How does a binder grip the exposed strands of a β-sheet, where backbone groups need hydrogen-bond partners and greasy side chains lie close to charged loops? That is the problem at this site on lipoprotein YfgL from Enterobacteriaceae.

The target sequence is: MLTAPALYNGSLVVGDSEGYLHWINPEDGRFVAQQKVDSSGFLTEPVVADGKLLIQAKDGTVYAITR

The starting nanobody is: QVQLQESGGGLVMTGGSLRLSCAVSGRISSYTIMAWFRQAPGKEREFVSGMLLARRYTYSADSVKDRFTISRDKTKNTVYLQMNSLKPEDTAVYYCAAVKPSDDVRMTDADPFDYWGQGTQVTVSS

Folding the sequences together gives this model.
């Protein structure tokens, strides 16, 4: 299951229930990269704030990612 | 700067309820993480419940997740902890804490939190 997407620095970003982030080209919808971030999984759409992508995992960890 | 002030503590009988409030003064943003911690005499400060303010999703310690609920009232710049079905083991000083994440934050750890209130005592009698 994927979270709803967020737009961050020109990419759509979604998390999944296994703790991956997927980076998507918004122009053609192609998956450009995936990144294992967490082992508990993601529940919520990312928040873009202060130049960072924030995403909360099921175990309560909030990841702050910059690109 | 952010300043936090807890209120709502007191003495309550086992099985009772209390609602704690954490009034926030200063600038707070939707990407702030706020949490409640508690510390009983002679014990380490422990995580109770927390939330990323931008989202409605909360995270609570297993020992309280069926009884305690964290929430936010944007209009009052206040975060609450609703405590139901209180037990003597819930007796502690309860602290409100806040952090604006610059790195990853594990809510269960007190170390990342930059701002702390003075605490409010909750005493649950049998």
């Amino acid at each position: 299951m994927l979270t709803a997407p967020a737009l961050y620095n020109g990419s759509l970003v979604v998390g999944d229930s296994e703790g991956y982030l997927h980076w998507i080209n918004p122009e053609d919808g192609r998956f450009v990269a995936q990144q294992k971030v967490d082992s508990s999984g993601f529940l919520t759409e990312p928040v873009v704030a202060d130049g960072k992508l924030l995403i909360q995992a099921k175990d309560g960890t909030v990841y702050a990612i910059t690109r | 700067q952010v300043q936090l002030q807890e209120s709502g503590g007191g003495l309550v009988m086992t099985g009772g309820s209390l609602r704690l409030s954490c009034a926030v003064s200063g600038r707070i943003s939707s990407y702030t993480i706020m949490a409640w911690f508690r510390q009983a005499p002679g014990k380490e400060r422990e995580f109770v419940s927390g939330m990323l303010l931008a989202r409605r999703y909360t995270y609570s310690a297993d020992s309280v997740k069926d009884r305690f609920t964290i929430s936010r009232d944007k209009t009052k710049n206040t975060v609450y902890l609703q405590m139901n079905s209180l037990k003597p083991e819930d007796t502690a000083v309860y602290y409100c804490a806040a952090v604006k994440p610059s790195d990853d934050v594990r809510m269960t750890d007190a170390d990342p939190f930059d701002y702390w209130g003075q605490g409010t005592q909750v005493t649950v009698s049998s």

Numbering runs sequentially along each chain, without an antibody scheme. Nothing here is measured in a lab: every structure and effect is a computed prediction.

The nanobody starts with CDR1 beside target Ala49 and Asp50, CDR2 reaching from Thr44 to Gly60, and CDR3 along the strand from Val62 to Ala64. Each step mutates the current lead and is compared with it. In every contact below, the nanobody residue comes first and its target partners follow.

What does D104E+V105A+R106Y do in CDR3? Asp104 touches target Tyr63 and Ala64, Val105 pairs backbones with Val62, and Arg106 grazes Thr61. The step is predicted to destabilize the complex. No reliable pose emerges to show why.

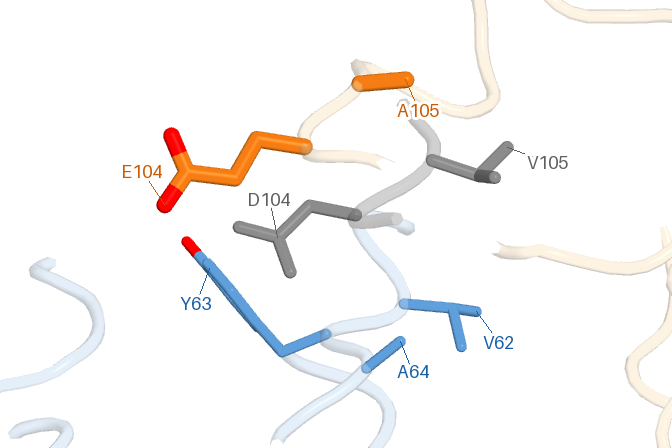
D104E and V105A near target Val62 to Ala64, overlaid on the earlier pose, with old side chains gray, new ones orange and the target blue. These views use one predicted model apiece and draw its polar contacts as dashes; the description keeps to bonds found in a majority of the models.

How about P101M+S102T+D104R? Pro101 brushes target Lys52 and Leu54, Ser102 brushes Lys52 and Ala64, and Asp104 holds Tyr63 and Ala64. This is predicted to stabilize the complex greatly and becomes the current lead. Met101 lies across Val62, Tyr63 and Ala64, Arg104 rests on Tyr63, and Asp103 now pairs backbones with Ala64. Better nonpolar burial and strand pairing probably contribute together.

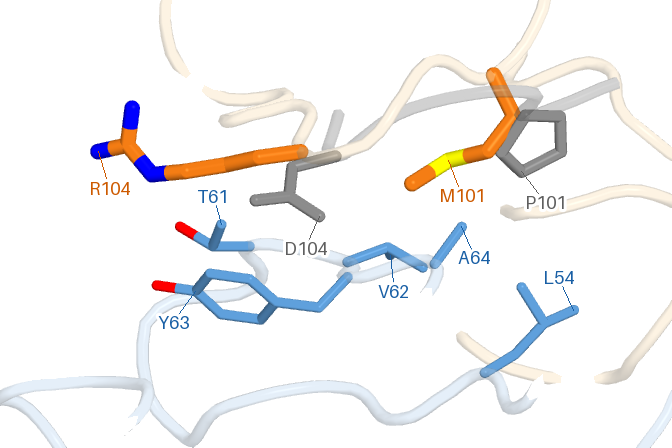
D104R and P101M beside target Leu54 and Thr61 to Ala64.

What follows from Y31S+L52P+T58N? In CDR1, Tyr31 contacts target Ala49, Asp50 and Lys52; in CDR2, Leu52 skims Leu54 and Val62, and Thr58 hydrogen-bonds through its backbone to Gln56. Predicted stability is essentially unchanged, so the lead stays. Ser31 bonds to Asp50 and Pro52 meets Val62, perhaps offsetting Tyr57's lost hold on Leu54.

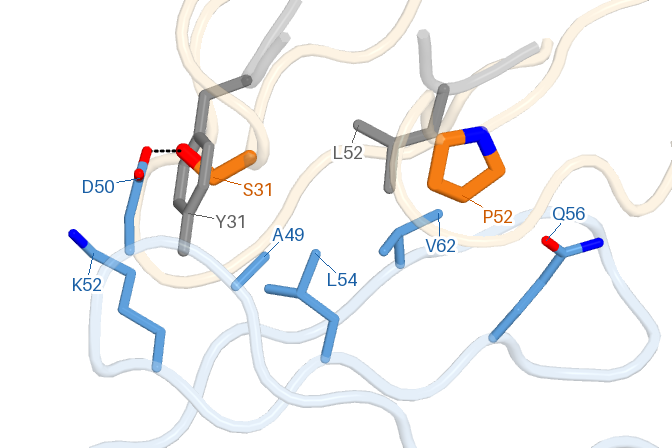
Y31S and L52P near target Ala49, Asp50, Leu54 and Val62.

Where does R55Y+Y57L+M107T take the design? Arg55 leans on target Val47 and Met107 on Gly60, while Tyr57 covers Thr44, Leu54 to Gln56 and Val62 and bonds to the backbones of Glu45 and Leu54. The prediction is a strongly destabilized complex. Without a dependable pose, no single mutation can be blamed.

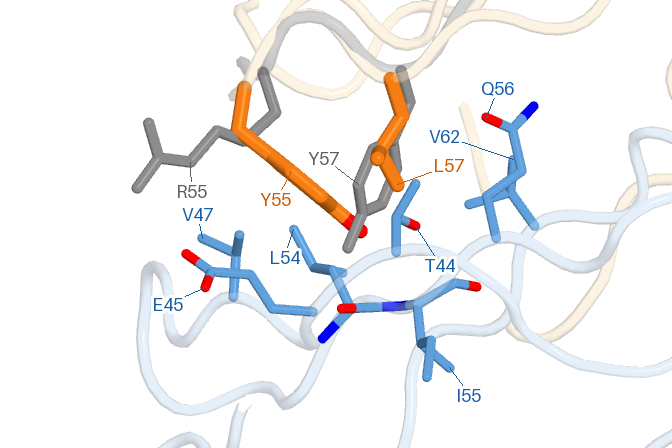
Y57L and R55Y by target Thr44, Val47 and Leu54.

What happens with Y31D+R104E+R106I? Tyr31 sits against the target's Asp50 loop, Arg104 covers Tyr63, and Arg106 lightly touches Asp59 and Thr61. These mutations are predicted to destabilize the complex. Glu104 still reaches Tyr63 and Asp31 forms a salt bridge with Lys52, but Asp31 also approaches Asp50, and Lys100 approaches Lys52. Repulsion between like charges may outweigh the gains.

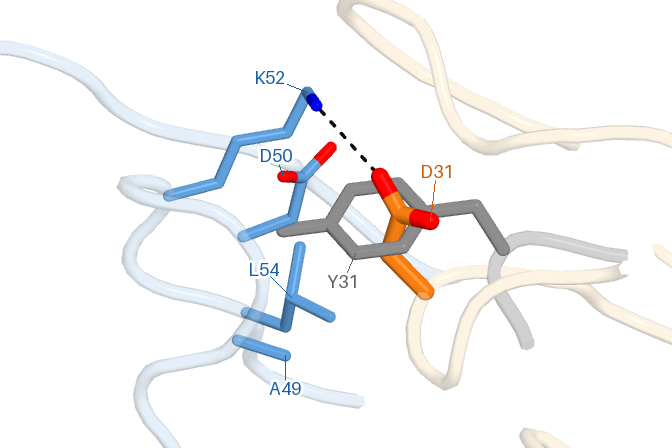
Y31D beside target Ala49, Asp50 and Lys52.

How does M101V+R104D+R106I fare? Met101 spans target Val62 to Ala64, Arg104 lies on Tyr63, and Arg106 skims Asp59 and Thr61. A large destabilization is predicted, with no trustworthy pose. Valine may lack methionine's reach, although the step also trades away positive charge.

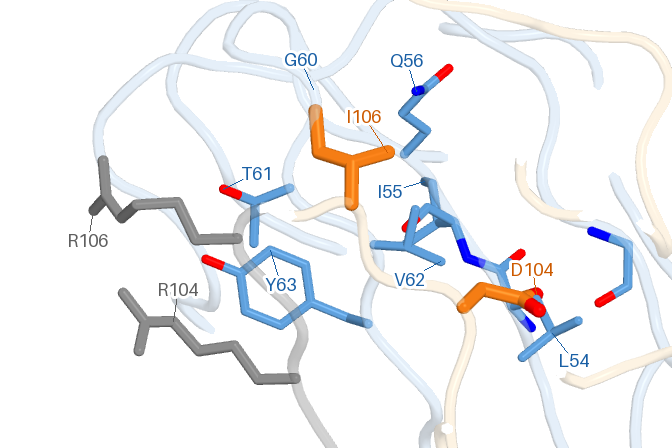
R106I and R104D near target Thr61 to Tyr63, overlaid on the earlier pose.

What comes of Y57E+V105H+M107F? Tyr57 spreads from target Thr44 to Val62, Val105 pairs with Val62, and Met107 touches Gly60. The complex is predicted to be destabilized. Glu57 bonds to Thr44 and Gln56, His105 keeps the backbone pairing, and Phe107 gains packing, but Ile33 leaves Val62. A carboxylate may suit this partly greasy patch near target Glu45 poorly.

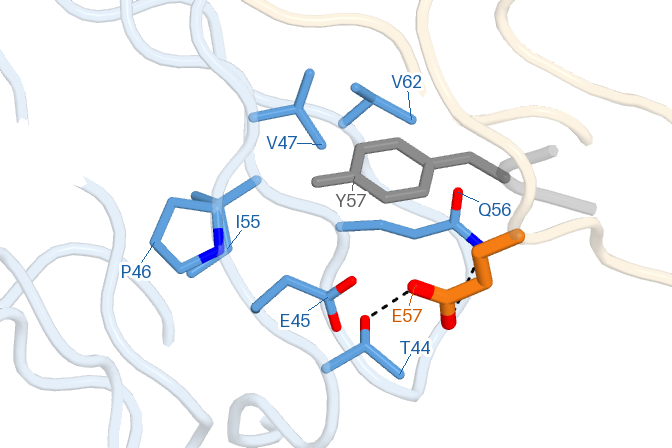
Y57E near target Thr44, Glu45 and Gln56.

And M101Y+D103I+R106Q? Met101 rests on the target's Val62 strand, Asp103 pairs backbones with Ala64, and Arg106 barely reaches Asp59 and Thr61. This set is predicted to destabilize the complex severely. The pose is too uncertain to interpret, though a rigid ring might fit badly where flexible methionine lies.

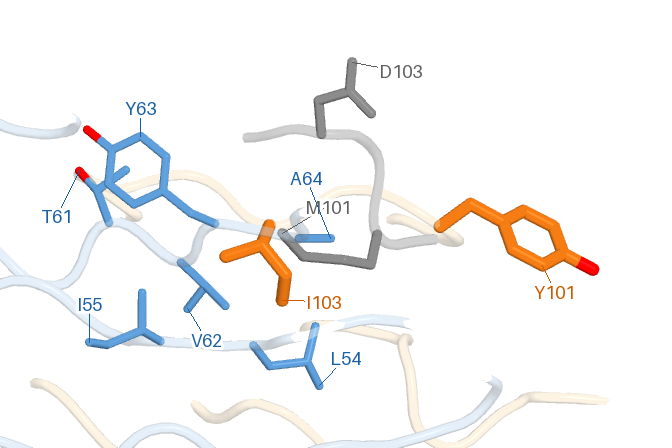
M101Y and D103I near target Val62 to Ala64, overlaid on the earlier pose.

What is the effect of Y57H+T58G+R104K? Tyr57 has its broad footprint around target Leu54, Thr58 bonds to Gln56, and Arg104 covers Tyr63. Predicted stability holds about level, and the lead is kept. His57 and Gly58 make no lasting contact, while Lys104 lies on Thr61 and Tyr63. Arg55 gains hydrogen bonds to Thr44 and Glu45, suggesting that neighbours can compensate for the tyrosine.

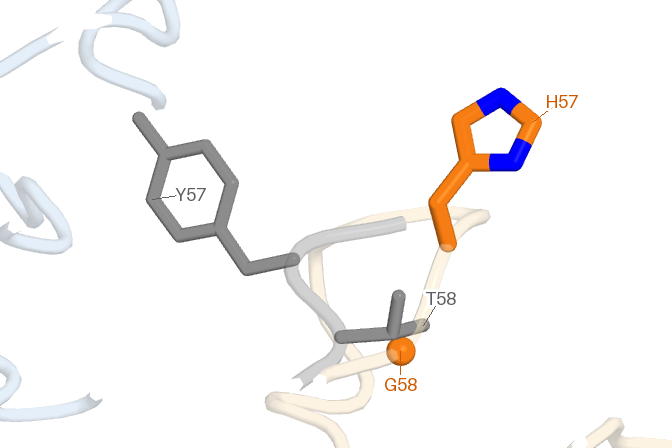
Y57H and T58G, with the old binder overlaid on the new pose and no target residue close enough to draw.

What does the model make of Y31L+I33M+V105L? Tyr31 bonds to the backbones of target Ala49 and Asp50, while Ile33 and Val105 both meet Val62. It predicts marked destabilization and finds no firm pose. Both residues at Val62 lose their β-branching, which generally favors strands, so backbone shape may matter.

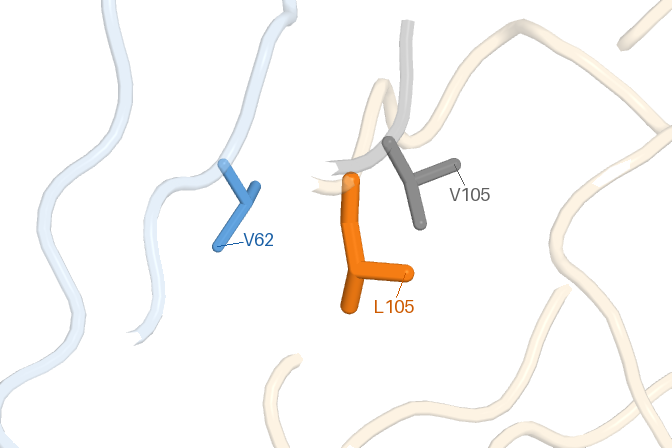
V105L beside target Val62.

How does L52A+R55Y+D103F play out? Leu52 grazes target Leu54 and Val62, Arg55 touches Val47, and Asp103 pairs with Ala64. The step is predicted to destabilize the complex. Phe103 keeps that pairing and adds Tyr63. Tyr55 spreads over Leu54 to Gln56 and bonds to Glu45, while Tyr57 loses Glu45 and Leu54, so the rings may compete for one patch.

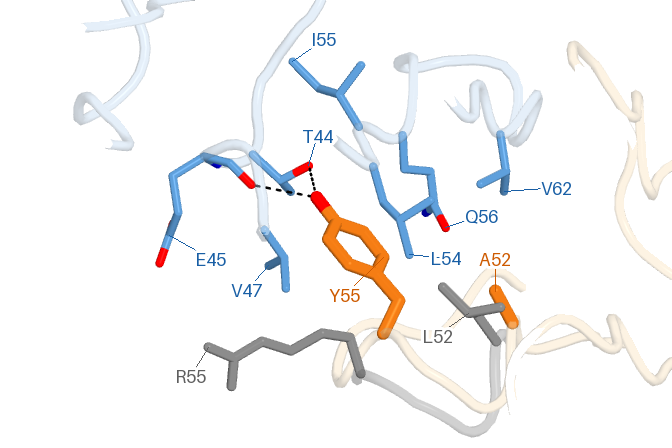
R55Y and L52A near target Glu45, Val47 and Leu54.

What about Y31N+Y57K+M107F? Tyr31 lies on the target's Asp50 loop, Tyr57 around Leu54, and Met107 on Gly60. The complex is predicted to be far less stable. No convincing pose remains, leaving the cause open.

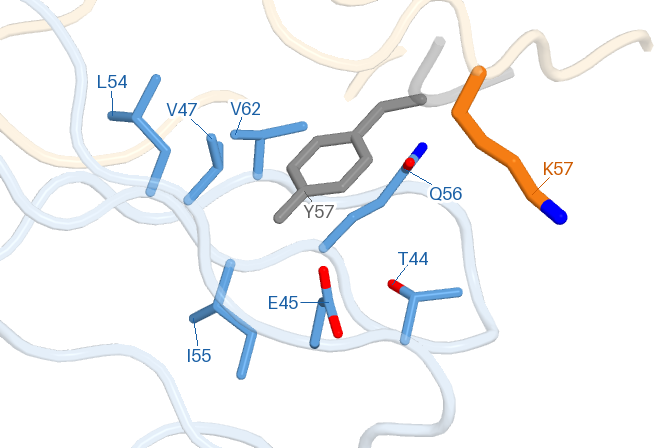
Y57K by target Thr44, Leu54 and Gln56.

What does V105L+R106K+T108R bring? Val105 pairs with target Val62, while Arg106 and Thr108 only brush the area around Asp59. Strong destabilization is predicted, and the pose is unresolved. Leu105 has now appeared in separate large losses, making it a suspect, though it never comes alone.

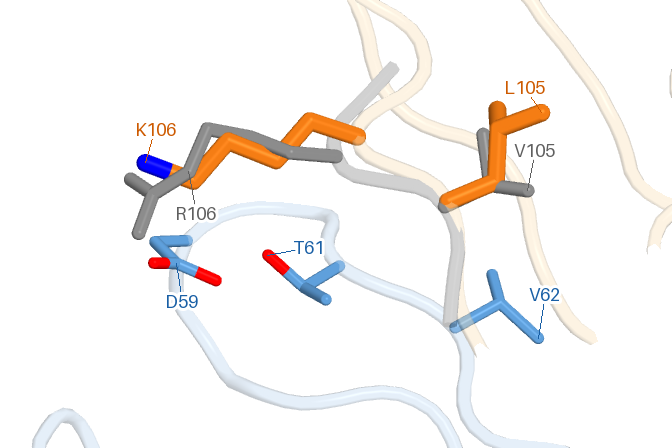
V105L and R106K near target Asp59, Thr61 and Val62.

How does the complex respond to Y31Q+R55S+Y57L? Tyr31 contacts target Ala49, Asp50 and Lys52, Arg55 meets Val47, and Tyr57 covers the patch around Leu54. The predicted effect is neutral, leaving the lead in place. Gln31 bonds to Ala49 and Lys52, Ser55 keeps Val47, and Leu57 retains Thr44 and Gln56. These positions appear able to manage with smaller side chains.

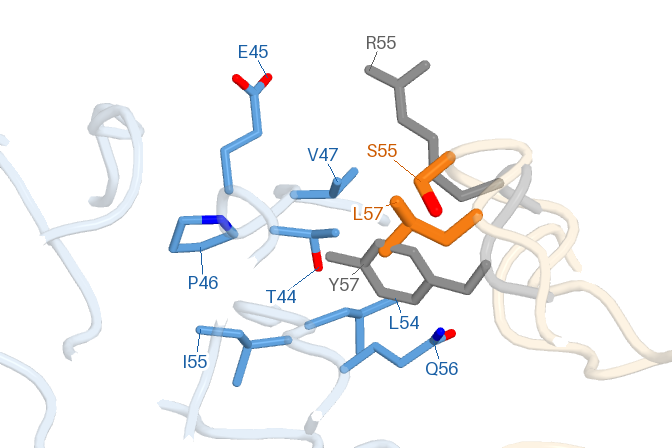
Y57L and R55S near target Thr44, Val47 and Gln56.

What results from Y31H+V105Y+M107T? Tyr31 holds the target's Asp50 loop, Val105 pairs with Val62, and Met107 rests on Gly60. This is predicted to destabilize the complex sharply, with no credible pose. Thr107 featured in an earlier large loss too, but replacing Val105 is just as plausible a cause.

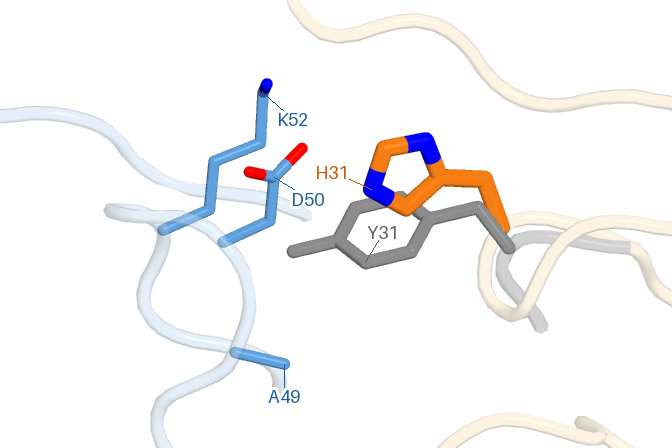
Y31H near target Ala49, Asp50 and Lys52, overlaid on the earlier pose.

What happens under S30D+Y31A+D103P? Ser30 has no regular partner, Tyr31 covers target Ala49, Asp50 and Lys52, and Asp103 pairs with Ala64. The step is predicted to stabilize the complex and becomes the current lead. Ala31 sits on Asp50, Ser29 bonds to it, Asp30 only grazes Ala49, and Pro103 preserves the pairing, although Tyr57 loses some contacts. A snugger CDR1 or a stiffer CDR3 could explain the gain.

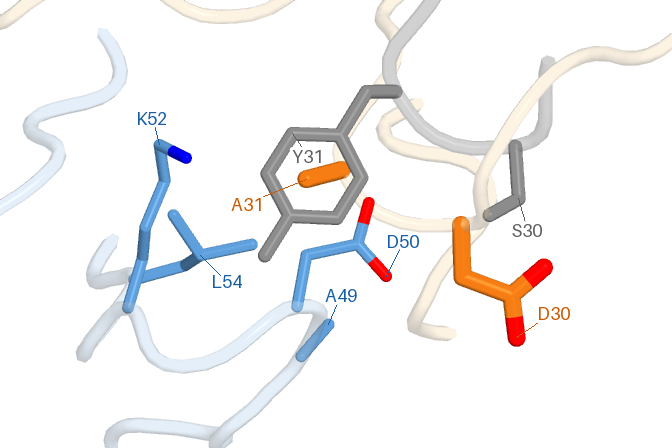
Y31A and S30D beside target Ala49, Asp50 and Lys52.

What of S29G+R55G+A110P? Ser29 bonds to target Asp50, Arg55 touches Val47 and forms a salt bridge with Glu45, and Ala110 makes no steady contact. These mutations are predicted to stabilize the complex further and are carried forward. Gly55 and Pro110 stay off the target, but Arg56 moves onto Glu45, and the backbones of Asp30 and Ala31 bond to Asp50. The glycines may let both loops settle better.

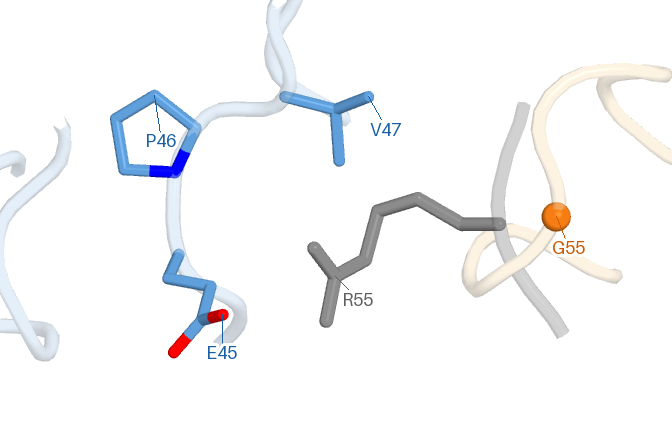
R55G near target Glu45, Pro46 and Val47.

How does L52Y+M101L+R106H turn out? Leu52 rests on target Leu54, Met101 spans Leu54 and Val62 to Ala64, and Arg106 now forms a salt bridge with Asp59. A much less stable complex is predicted, without a reliable pose. Crowding around target Leu54 and losing the bridge are both possible reasons.

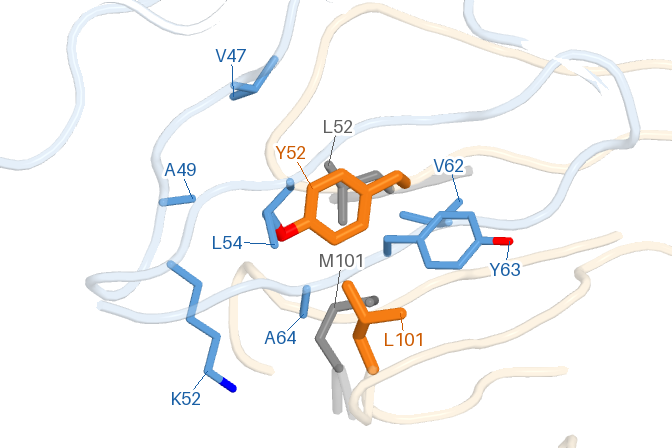
M101L and L52Y near target Leu54 and Val62 to Ala64.

What does G29L+T58I+V105T do? Gly29 skims target Asp50, Thr58 bonds to Gln56, and Val105 pairs with Val62. It is predicted to destabilize the complex greatly. Leu29 presses on Asp50, Ile58 loses the Gln56 bond, and Arg56 leaves Glu45, so both loops may be displaced. Thr105 keeps its pairing and β-branching, so neither feature guarantees stability.

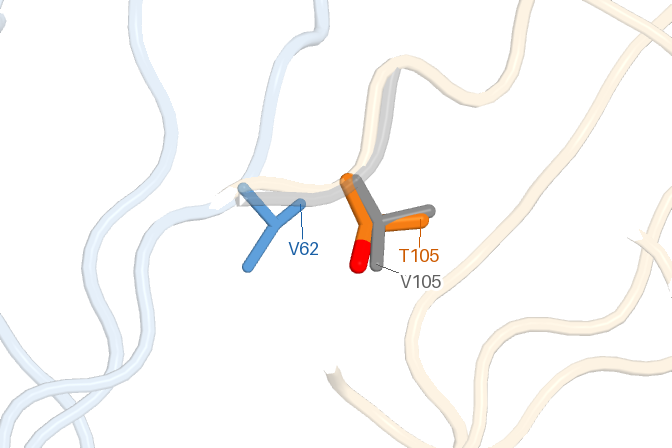
V105T beside target Val62.

The best design overall combines P101M+S102T+D104R, S30D+Y31A+D103P and S29G+R55G+A110P. Its complex is predicted to be far more stable than the starting one, with moderate confidence in the interface.

Its sequence is: QVQLQESGGGLVMTGGSLRLSCAVSGRIGDATIMAWFRQAPGKEREFVSGMLLAGRYTYSADSVKDRFTISRDKTKNTVYLQMNSLKPEDTAVYYCAAVKMTPRVRMTDPDPFDYWGQGTQVTVSS

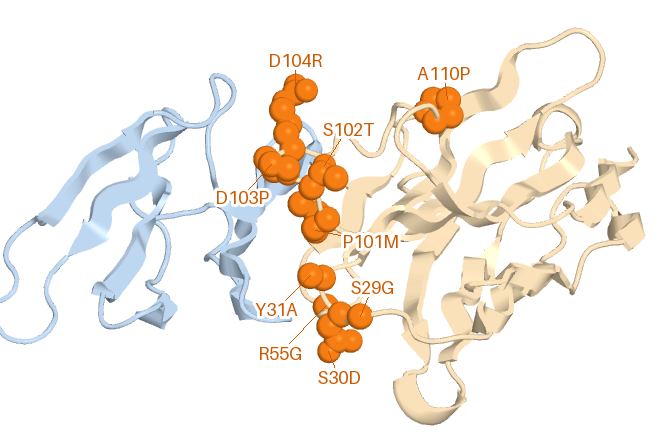
The final complex, with the target pale blue, the binder pale orange and side chains that differ from the start as orange spheres.

So what does this target want? The predictions favor a CDR3 that pairs backbones with target Val62 and Ala64, through Val105 and Pro103. Flexible, nonpolar Met101 covers Leu54 and Val62 to Ala64, helped by Ile33 on Val62 and Leu52 on Leu54. A long basic side chain at binder position 104 suits target Tyr63, while Arg56 and Arg106 answer the acidic Glu45 and Asp59. Small Gly29 and Ala31 accompany close backbone contact with Asp50. Tyr57 supplies broad packing and hydrogen bonds, although histidine or leucine is tolerated in some combinations.

The predictions disfavor an acid at binder position 31, a charge at 57, and tyrosine at 55. Every step that replaces Met101, Val105, Arg106 or Met107 also loses predicted stability, so these are best retained. Because the mutations always come in groups, each of these preferences remains an inference.